Nanobody edits against 2-C-methyl-D-erythritol 2,4-cyclodiphosphate synthase

The surface covered by this nanobody consisted of two helical stretches and the loop between them, on the 2-C-methyl-D-erythritol 2,4-cyclodiphosphate synthase of a Chlamydiota bacterium. It offered a patch of aliphatic side chains mixed with charged ones.

Target sequence: MPMEDKQNEYVYITGFGEDSHQFKNDTSGCIIAGHPFLDTPSFDADSDGDVAYHALCQAITSVTHVPILGKVAIELCKEKGVKDSRVFVAEALKTLKNMKIVHCVVSLTAQKPRLQPQEVRMRQNIAKTLQIDIEQVGMVFTTGNSMCFASQGKGVTCRAVVTFLKKL

Starting nanobody (VHH): QVQLQESGGGLVQPGGSLRLSCAASGSISSFLYMGWYRQPPGKQREWVATITNFGSINYADSVKGRFAISRDNAKNTVYLQMNDLKPEDTAVYYCNAYDLDTDSWGQGTQVTVSS

In silico complex, binder last:
Amino acid sequence: MPMEDKQNEYVYITGFGEDSHQFKNDTSGCIIAGHPFLDTPSFDADSDGDVAYHALCQAITSVTHVPILGKVAIELCKEKGVKDSRVFVAEALKTLKNMKIVHCVVSLTAQKPRLQPQEVRMRQNIAKTLQIDIEQVGMVFTTGNSMCFASQGKGVTCRAVVTFLKKL
Amino acid sequence: QVQLQESGGGLVQPGGSLRLSCAASGSISSFLYMGWYRQPPGKQREWVATITNFGSINYADSVKGRFAISRDNAKNTVYLQMNDLKPEDTAVYYCNAYDLDTDSWGQGTQVTVSS
């Protein structure tokens, strides 16, 4: 039995990304994984500050080596009025060549807002934006036991792990 | 390349309204975002409004509350409704559409706000 046909060989590869944003001193609300949290301060960010989509963009960049966030995203926000982080994810998806997302896990560390009640809505948002099934999206929530600024209510941190199937 | 054609410009008195149209030669769902820019006489082009393929909208501070961007996917057209027009809104207005491979611009339509 051949180990694999070289023309049809596939591998699983893993991308990892993370992002954090501090809260402002306001009550404007924030958006996390595409879900608005109205009783929470807004993020100090040039974009909508969605740490989950930002971490997902970085996870994609970690395997494509095509920068999406940083200078490019700042230009989109400031010069073209593009603040919706779903656009950054869509841009990242267009850089995938010979590979597709098969699963992701999004880990959020926050003292506020309460994230768990919105898990299904956030998973639905992520699945729609990544163009995958909701069953391919996992979420983990933790307060971090006051061990970091996010767990002390100063902001939110997100880490994302994405599994890709890549054709060799 | 998708081609963009602006229309609806003209001469209008202060306080008046105009609606600009930007017709695309193909589906507008292929763009990550579309927007309006303007170039006032003797000045650099400046951003006015943006609508993304997710429907999110942002405006420059100078037009917020007076202008409204919208889209009609069936007609492959993006609109800019301009209300309470002021002399400083006088400019050539350009439509823009972007995806990763292309950055498309129309030829522009003149808006003049004068008494």
């Amino acid at each position: 039995m051949p180990m694999e046909d070289k023309q049809n060989e596939y591998v699983y590869i893993t991308g990892f990304g993370e992002d954090s944003h501090q809260f402002k001193n306001d009550t404007s609300g924030c958006i996390i994984a595409g879900h608005p949290f109205l009783d929470t301060p807004s993020f100090d960010a040039d974009s909508d500050g969605d740490v989950a989509y930002h971490a997902l963009c970085q996870a994609i960049t970690s395997v494509t080596h095509v920068p999406i966030l940083g200078k490019v995203a700042i230009e989109l926000c400031k010069e073209k009025g593009v603040k919706d982080s779903r656009v950054f994810v869509a841009e990242a998806l267009k850089t995938l060549k010979n590979m597709k997302i098969v699963h992701c896990v999004v880990s959020l560390t926050a003292q506020k807002p309460r994230l768990q009640p919105q898990e299904v809505r956030m998973r639905q948002n992520i699945a729609k934006t990544l163009q995958i099934d909701i069953e391919q999206v996992g979420m983990v929530f933790t307060t971090g036991n006051s061990m970091c600024f996010a767990s002390q209510g100063k902001g939110v941190t997100c880490r994302a792990v994405v599994t890709f199937l890549k054709k060799l | 390349q998708v081609q963009l054609q602006e229309s609806g410009g003209g001469l209008v008195q202060p306080g008046g309204s105009l609606r600009l149209s930007c017709a695309a030669s193909g589906s507008i769902s292929s763009f990550l975002y579309m927007g309006w820019y303007r170039q006032p006489p003797g000045k650099q082009r400046e951003w006015v409004a943006t609508i993304t393929n997710f429907g999110s909208i942002n405006y420059a501070d100078s037009v917020k509350g007076r202008f409204a961007i919208s889209r009609d996917n069936a007609k492959n057209t993006v609109y800019l409704q301009m209300n309470d027009l002021k002399p400083e809104d006088t400019a050539v207005y350009y439509c823009n559409a972007y995806d990763l491979d292309t950055d498309s611009w129309g030829q522009g339509t003149q808006v003049t706000v004068s008494s």

Numbering runs sequentially along each chain and follows no antibody scheme. The target's nonpolar patch comprised Leu76, Val82, Val87 and Ala90, with Lys80, Lys83, Asp84, Arg86, Glu91 and Lys94 alongside. The starting binder met this surface with all three CDR loops and framework residue Trp47. All structures and binding effects described here were computed, and none has been tested experimentally.

1. What Ser30Asp + Ser56His produced was much weaker predicted binding. In the starting binder, Ser56 of CDR2 hydrogen-bonded to target Asp84, while Ser30 of CDR1 only grazed target Lys94. The variant could not be placed reliably on the target. Histidine may have been too large for the serine's site, though the new aspartate could also have contributed. The starting design remained the current lead.

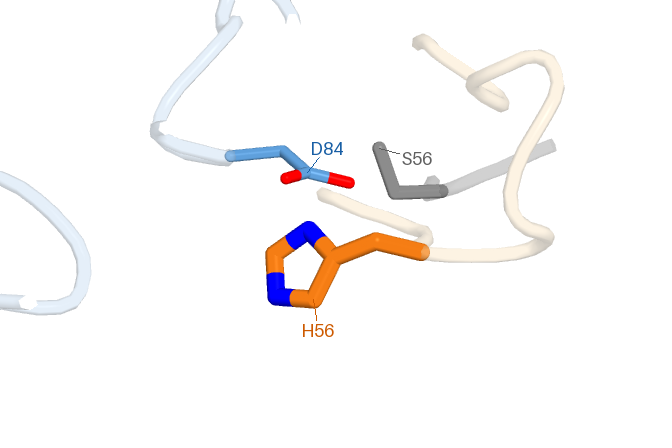
Ser56His beside target Asp84, with the old side chain in gray, the new one in orange and the target in blue. Each close-up shows one of several predicted models, with close polar atoms joined by dashes; the text goes by what most predictions agree on, which may be fewer bonds.

2. The verdict on Tyr33Leu + Asp99Ala was a predicted improvement. In CDR1, Tyr33 had lain against target Leu76, Lys80 and Val82 and hydrogen-bonded to the lysine. Leucine gave up that bond and exchanged target Leu76 for Val87. In CDR3, Asp99 had skimmed target Lys94, and alanine stayed peripheral, near target Glu91 and Lys94. Elsewhere, binder Leu32 reached target Lys94, and binder Tyr37 and Asn96 engaged target Lys80. Shedding polar groups may have made the interface easier to bury, but neither edit was tested alone. Both were carried forward.

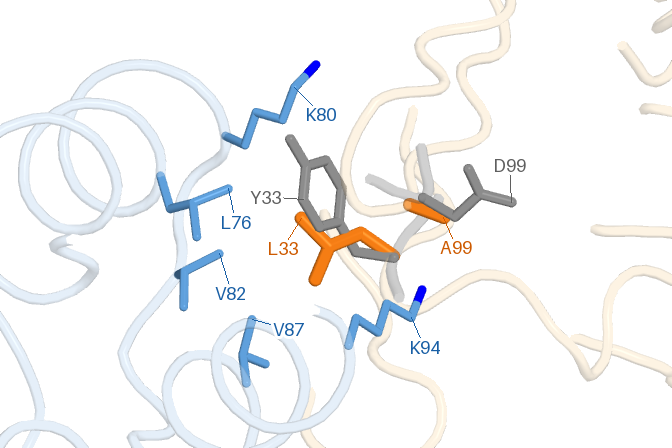
Tyr33Leu + Asp99Ala with target Leu76, Lys80, Val82, Val87 and Lys94.

3. Applied to the current lead, Thr50Ile + Phe54Val was predicted to be highly detrimental. Both positions lie in CDR2. Isoleucine touched target Lys80, Gly81 and Val82 but lacked the hydroxyl for threonine's hydrogen bond to the Lys80 backbone. Valine kept the phenylalanine's contacts with target Arg86 and Val87 but fell short of Ala90. Either loss could have mattered, and a new hydrogen bond from binder Asn53 to target Glu91 evidently did not compensate. The pair was dropped.

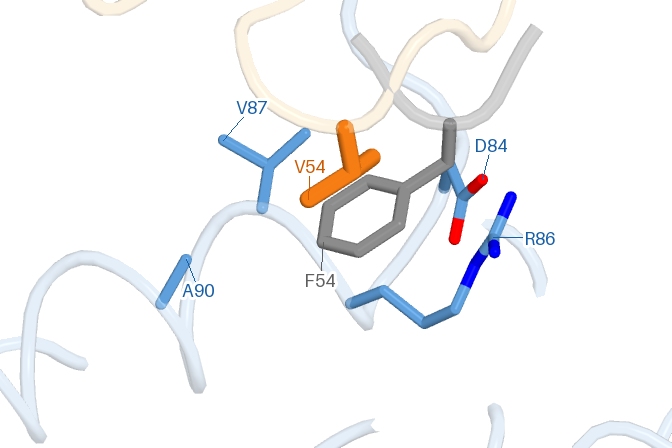
Phe54Val with target Asp84, Arg86, Val87 and Ala90.

4. Leu100Ile produced weaker predicted binding and was not kept. This CDR3 residue rested against target Glu91 and Lys94 both before and after, so the contacts did not explain the result.

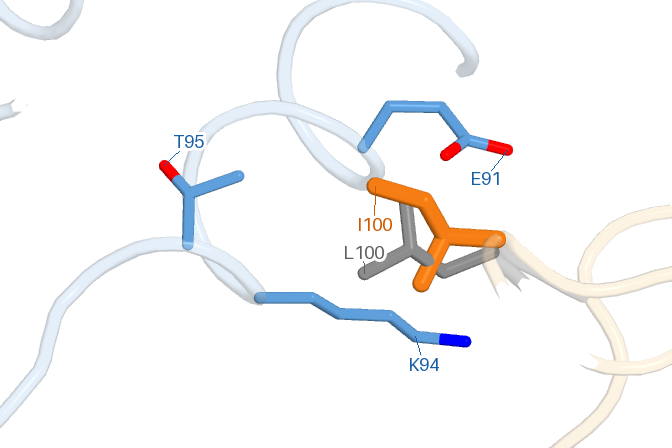
Leu100Ile with target Glu91, Lys94 and Thr95.

5. Tyr98Glu + Ala99Glu amounted to a large computed setback. Tyr98 of CDR3 had leaned on target Leu76 and Lys80, with its neighbor Ala99 at the fringe by target Glu91 and Lys94. No dependable complex emerged for the variant. Removing an aromatic ring and adding negative charges near target Glu91 were both plausible causes, and the current lead stood.

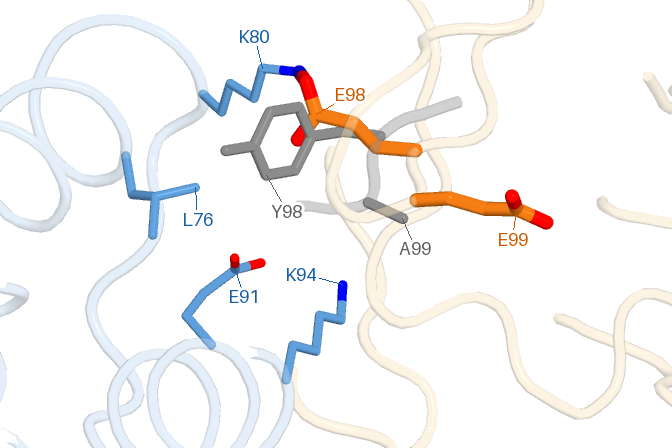
Tyr98Glu + Ala99Glu with target Leu76, Lys80, Glu91 and Lys94.

6. In this binder, Ser56Lys was predicted to be very harmful to binding. Lysine might in principle have replaced the serine's hydrogen bond to target Asp84 with a salt bridge, but the variant had no convincing bound arrangement and was discarded. Taken with the histidine in design 1, this suggested a site suited to a short side chain. Repulsion from nearby target Arg86 may have added to the cost of lysine.

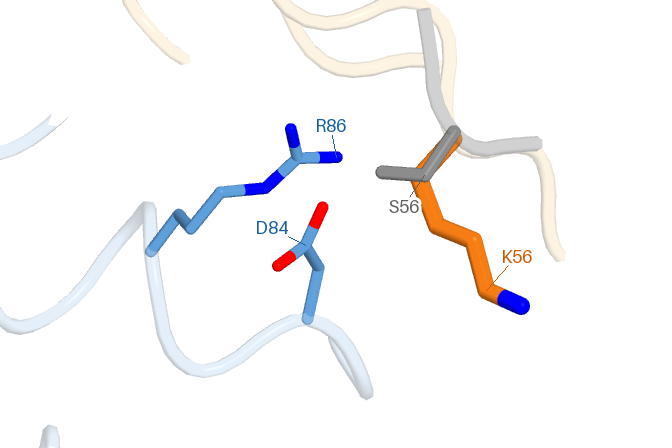
Ser56Lys with target Asp84 and Arg86.

7. What Asp101Asn gave was tighter modeled binding. The CDR3 aspartate had made no consistent contact with the target, and asparagine merely brushed target Glu91. Binder Leu32, Tyr37 and Asn96 even lost the contacts gained in design 2, so added contact hardly explained the gain. My inference is that removing a negative charge near target Glu91 eased repulsion while preserving side-chain shape. The edit joined Tyr33Leu + Asp99Ala in the current lead.

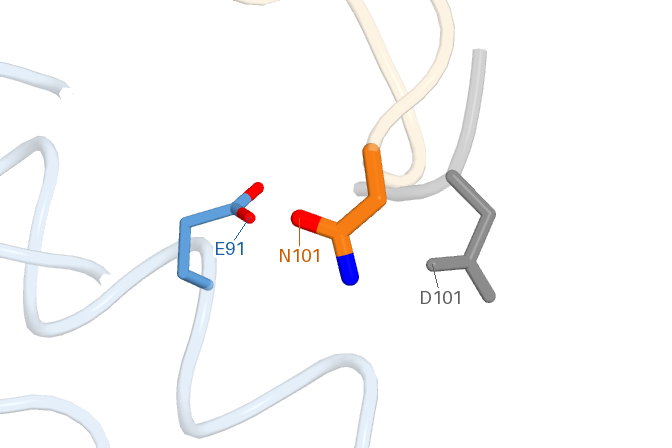
Asp101Asn with target Glu91.

8. Leu32Ile came out as a roughly neutral change in the prediction. Leucine at this CDR1 position had touched target Val87 and Glu91, whereas isoleucine touched Val87 and Ala90. Binder Leu100 also gained a backbone hydrogen bond to target Glu91. The site apparently accepted either aliphatic shape, and the current lead kept its leucine.

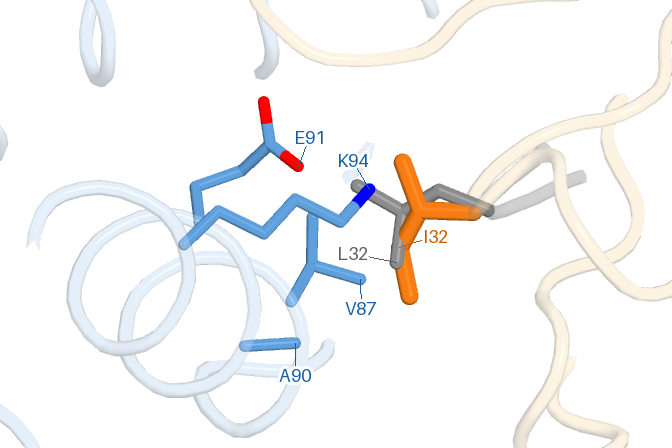
Leu32Ile with target Val87, Ala90, Glu91 and Lys94.

9. Introduced together, Asn58Trp + Asn96Ser were predicted to impair binding severely. Asn58 of CDR2 had hydrogen-bonded to the backbone of target Gly81 and lain alongside target Lys83, while Asn96 of CDR3 only just reached target Lys80. The variant's position on the target was uncertain, and it was set aside. A bulky indole would be a poor substitute for an amide bonded to the target loop, although the two edits were not separated.

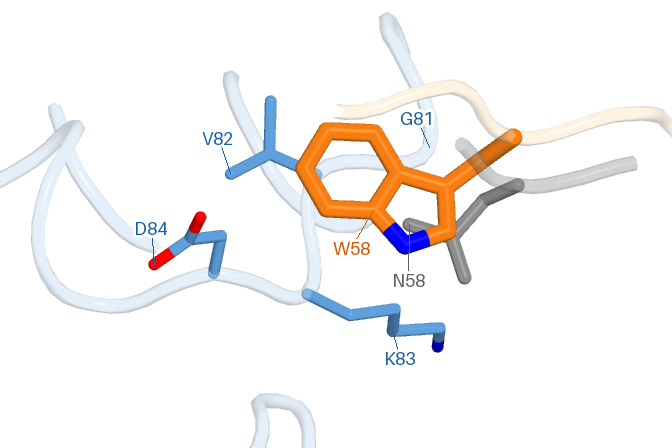
Asn58Trp with target Gly81, Val82, Lys83 and Asp84.

10. Thr50Ala + Phe54Ile yielded far weaker computed binding and was dropped. There was no trustworthy complex to inspect. Alanine, however, cannot supply the hydroxyl that bonded to the backbone of target Lys80, and isoleucine lacks the flat ring that had covered target Arg86, Val87 and Ala90. As in design 3, both binder positions changed at once, so their separate importance stayed unresolved.

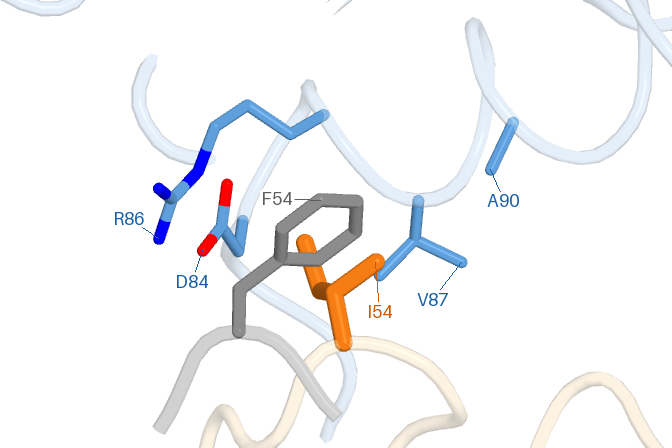
Phe54Ile with target Asp84, Arg86, Val87 and Ala90.

11. The prediction for Leu32Pro + Phe54Tyr was a major setback. Binder Leu32 had met target Val87 and Glu91, but proline held no lasting contact. Tyrosine retained target Arg86 while losing the phenylalanine's contacts with Val87 and Ala90. Both edits thus withdrew from the nonpolar face of that helix, a likely source of the loss, and proline may also have distorted CDR1. Neither was kept.

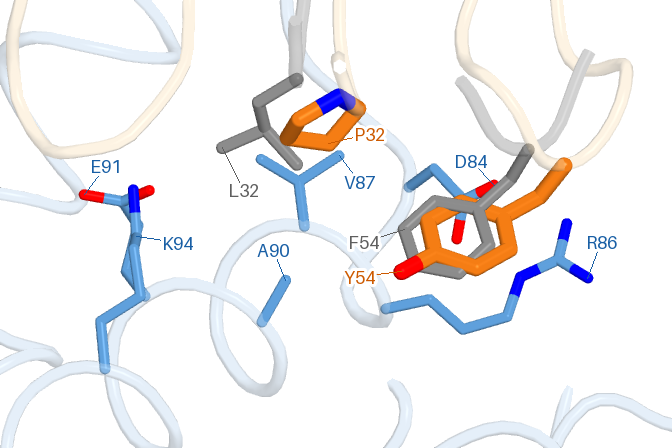
Leu32Pro + Phe54Tyr with target Asp84, Arg86, Val87, Ala90, Glu91 and Lys94.

12. Applied alone, Tyr98Val was predicted to be strongly detrimental. In the current lead, this tyrosine lay against target Leu76 and Lys80 and also hydrogen-bonded to target Glu91. The valine variant found no well-defined binding mode and was discarded. Valine has neither the reach nor the hydroxyl to do both jobs, which suggested a need for the tyrosine, consistent with design 5.

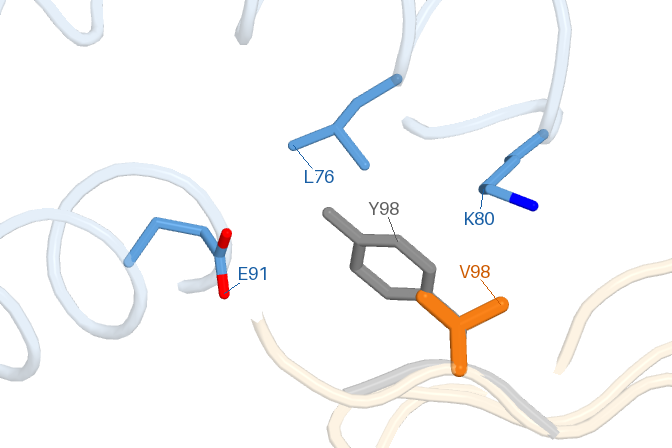
Tyr98Val laid onto the earlier design's pose, with target Leu76, Lys80 and Glu91.

13. What Leu33Phe + Asn53Ile produced was tighter predicted binding. Phenylalanine kept the leucine's contacts with target Lys80 and Val82 and traded Val87 for Leu76. Position 53 in CDR2 had no persistent target contact as either residue. Binder Leu32 and Thr50 regained target Lys94 and Gly81, respectively, while binder Tyr98 lost target Lys80. A nonpolar ring plausibly suited the aliphatic patch, but an indirect contribution from Ile53 could not be excluded. Both edits entered the current lead.

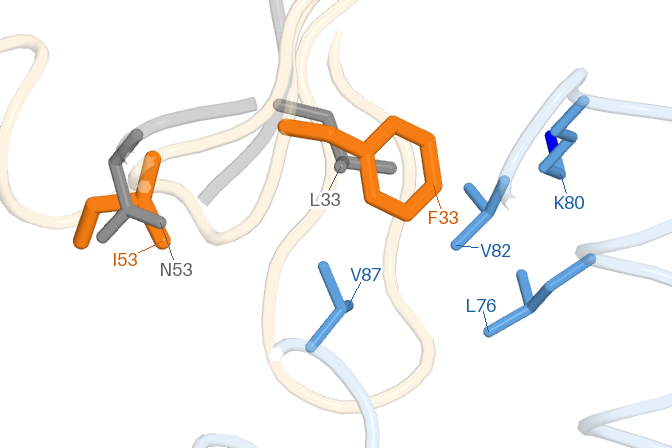
Leu33Phe + Asn53Ile with target Leu76, Lys80, Val82 and Val87.

14. Phe33Tyr, a return to the starting residue, was a predicted setback. The ring still met target Leu76, Lys80 and Val82, and hydrogen bonds formed from the tyrosine to target Lys80 and from binder Asn101 to target Lys94. However, binder Phe54 lost target Ala90, binder Tyr98 lost target Leu76, and binder Leu32 shifted from target Lys94 to Val87. Accommodating the hydroxyl may have cost more in desolvation and nearby packing than the new bonds repaid. Phenylalanine stayed.

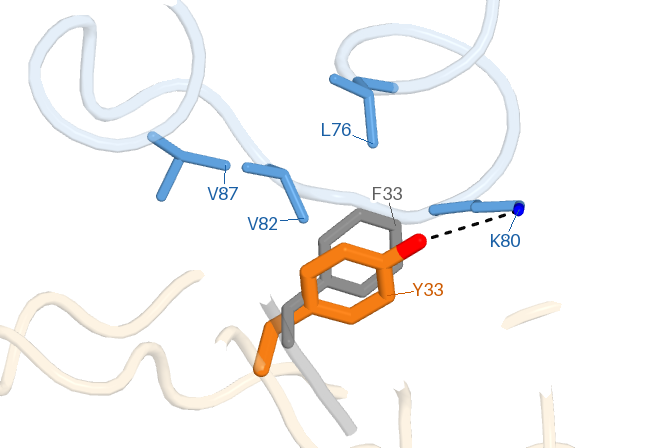
Phe33Tyr with target Leu76, Lys80, Val82 and Val87.

15. On the current lead, Phe54Tyr + Asp103Ser was predicted to be detrimental to binding. Tyrosine held on to target Arg86 and Val87 but lost Ala90. In CDR3, Asp103 had formed a salt bridge with target Lys80, which the short, neutral serine scarcely reached. Lost packing, lost charge pairing or both could have been responsible, and the edits were dropped.

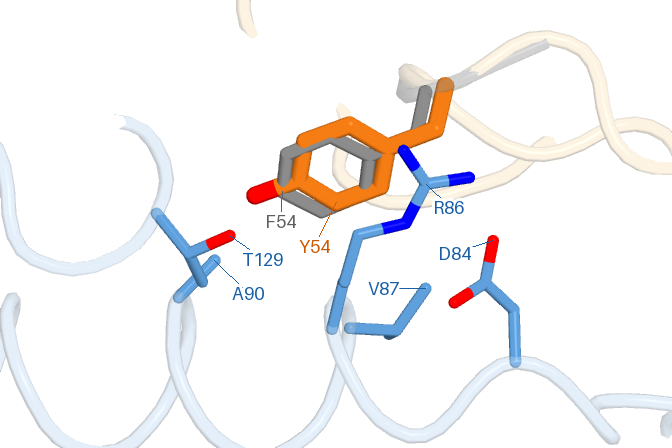
Phe54Tyr with target Asp84, Arg86, Val87, Ala90 and Thr129.

16. Leu32Lys gave much weaker modeled binding and was not adopted. Like leucine, lysine lay against target Ala90, Glu91 and Lys94, and binder Tyr98 even recovered target Lys80. The new positive charge, though, sat close to that of target Lys94. Repulsion probably outweighed any attraction to target Glu91, which fitted the earlier tolerance of uncharged isoleucine.

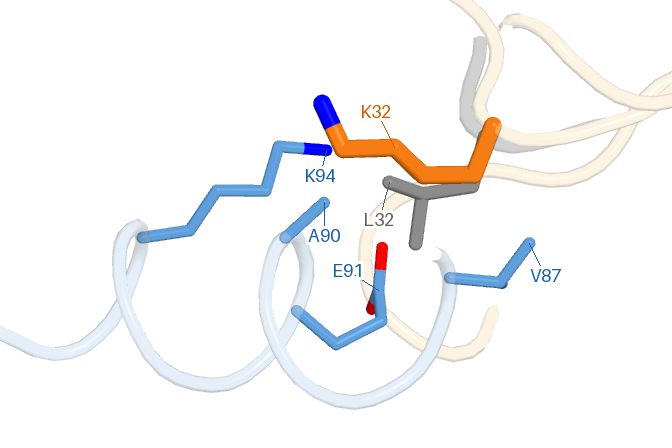
Leu32Lys with target Val87, Ala90, Glu91 and Lys94.

The best design overall was design 13, which differed from the start by Tyr33Phe + Asn53Ile + Asp99Ala + Asp101Asn. It was predicted to bind far better than the starting nanobody, and its interface was modeled with confidence.

Final sequence: QVQLQESGGGLVQPGGSLRLSCAASGSISSFLFMGWYRQPPGKQREWVATITIFGSINYADSVKGRFAISRDNAKNTVYLQMNDLKPEDTAVYYCNAYALNTDSWGQGTQVTVSS

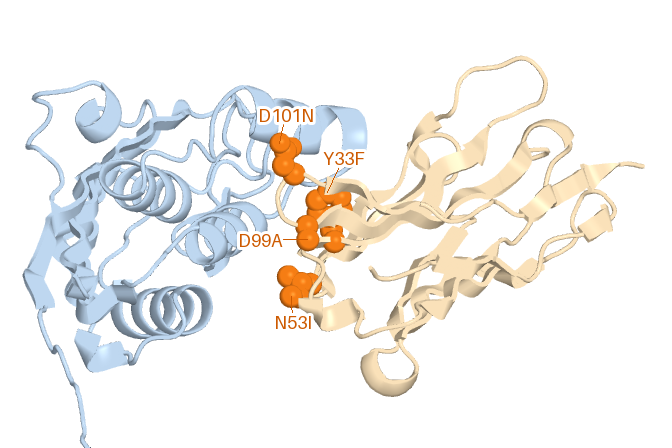
The whole final complex, with the target in pale blue, the binder in pale orange and the side chains that differ from the start as orange spheres.

For this target, the predictions favored nonpolar side chains in the binder's CDR1: phenylalanine over tyrosine at position 33, against target Leu76, Lys80 and Val82, and leucine or isoleucine at 32, near target Ala90. In CDR3 they favored Tyr98, spanning target Leu76 and Glu91, and leucine over isoleucine at 100. The best designs also kept small polar CDR2 residues along the target loop, with binder Thr50 and Asn58 bonding to its backbone and binder Ser56 to target Asp84. They retained binder Phe54 over target Arg86, Val87 and Ala90, and the final design paired binder Asp103 with target Lys80. The evidence for binder positions 50, 54, 58 and 103 came only from paired edits.

The predictions argued against bulk at binder position 56, lysine and probably proline at 32, and loss of the ring at 98. They also disfavored negative charge at binder position 101, and perhaps 99, where uncharged side chains appeared to be better neighbors for target Glu91.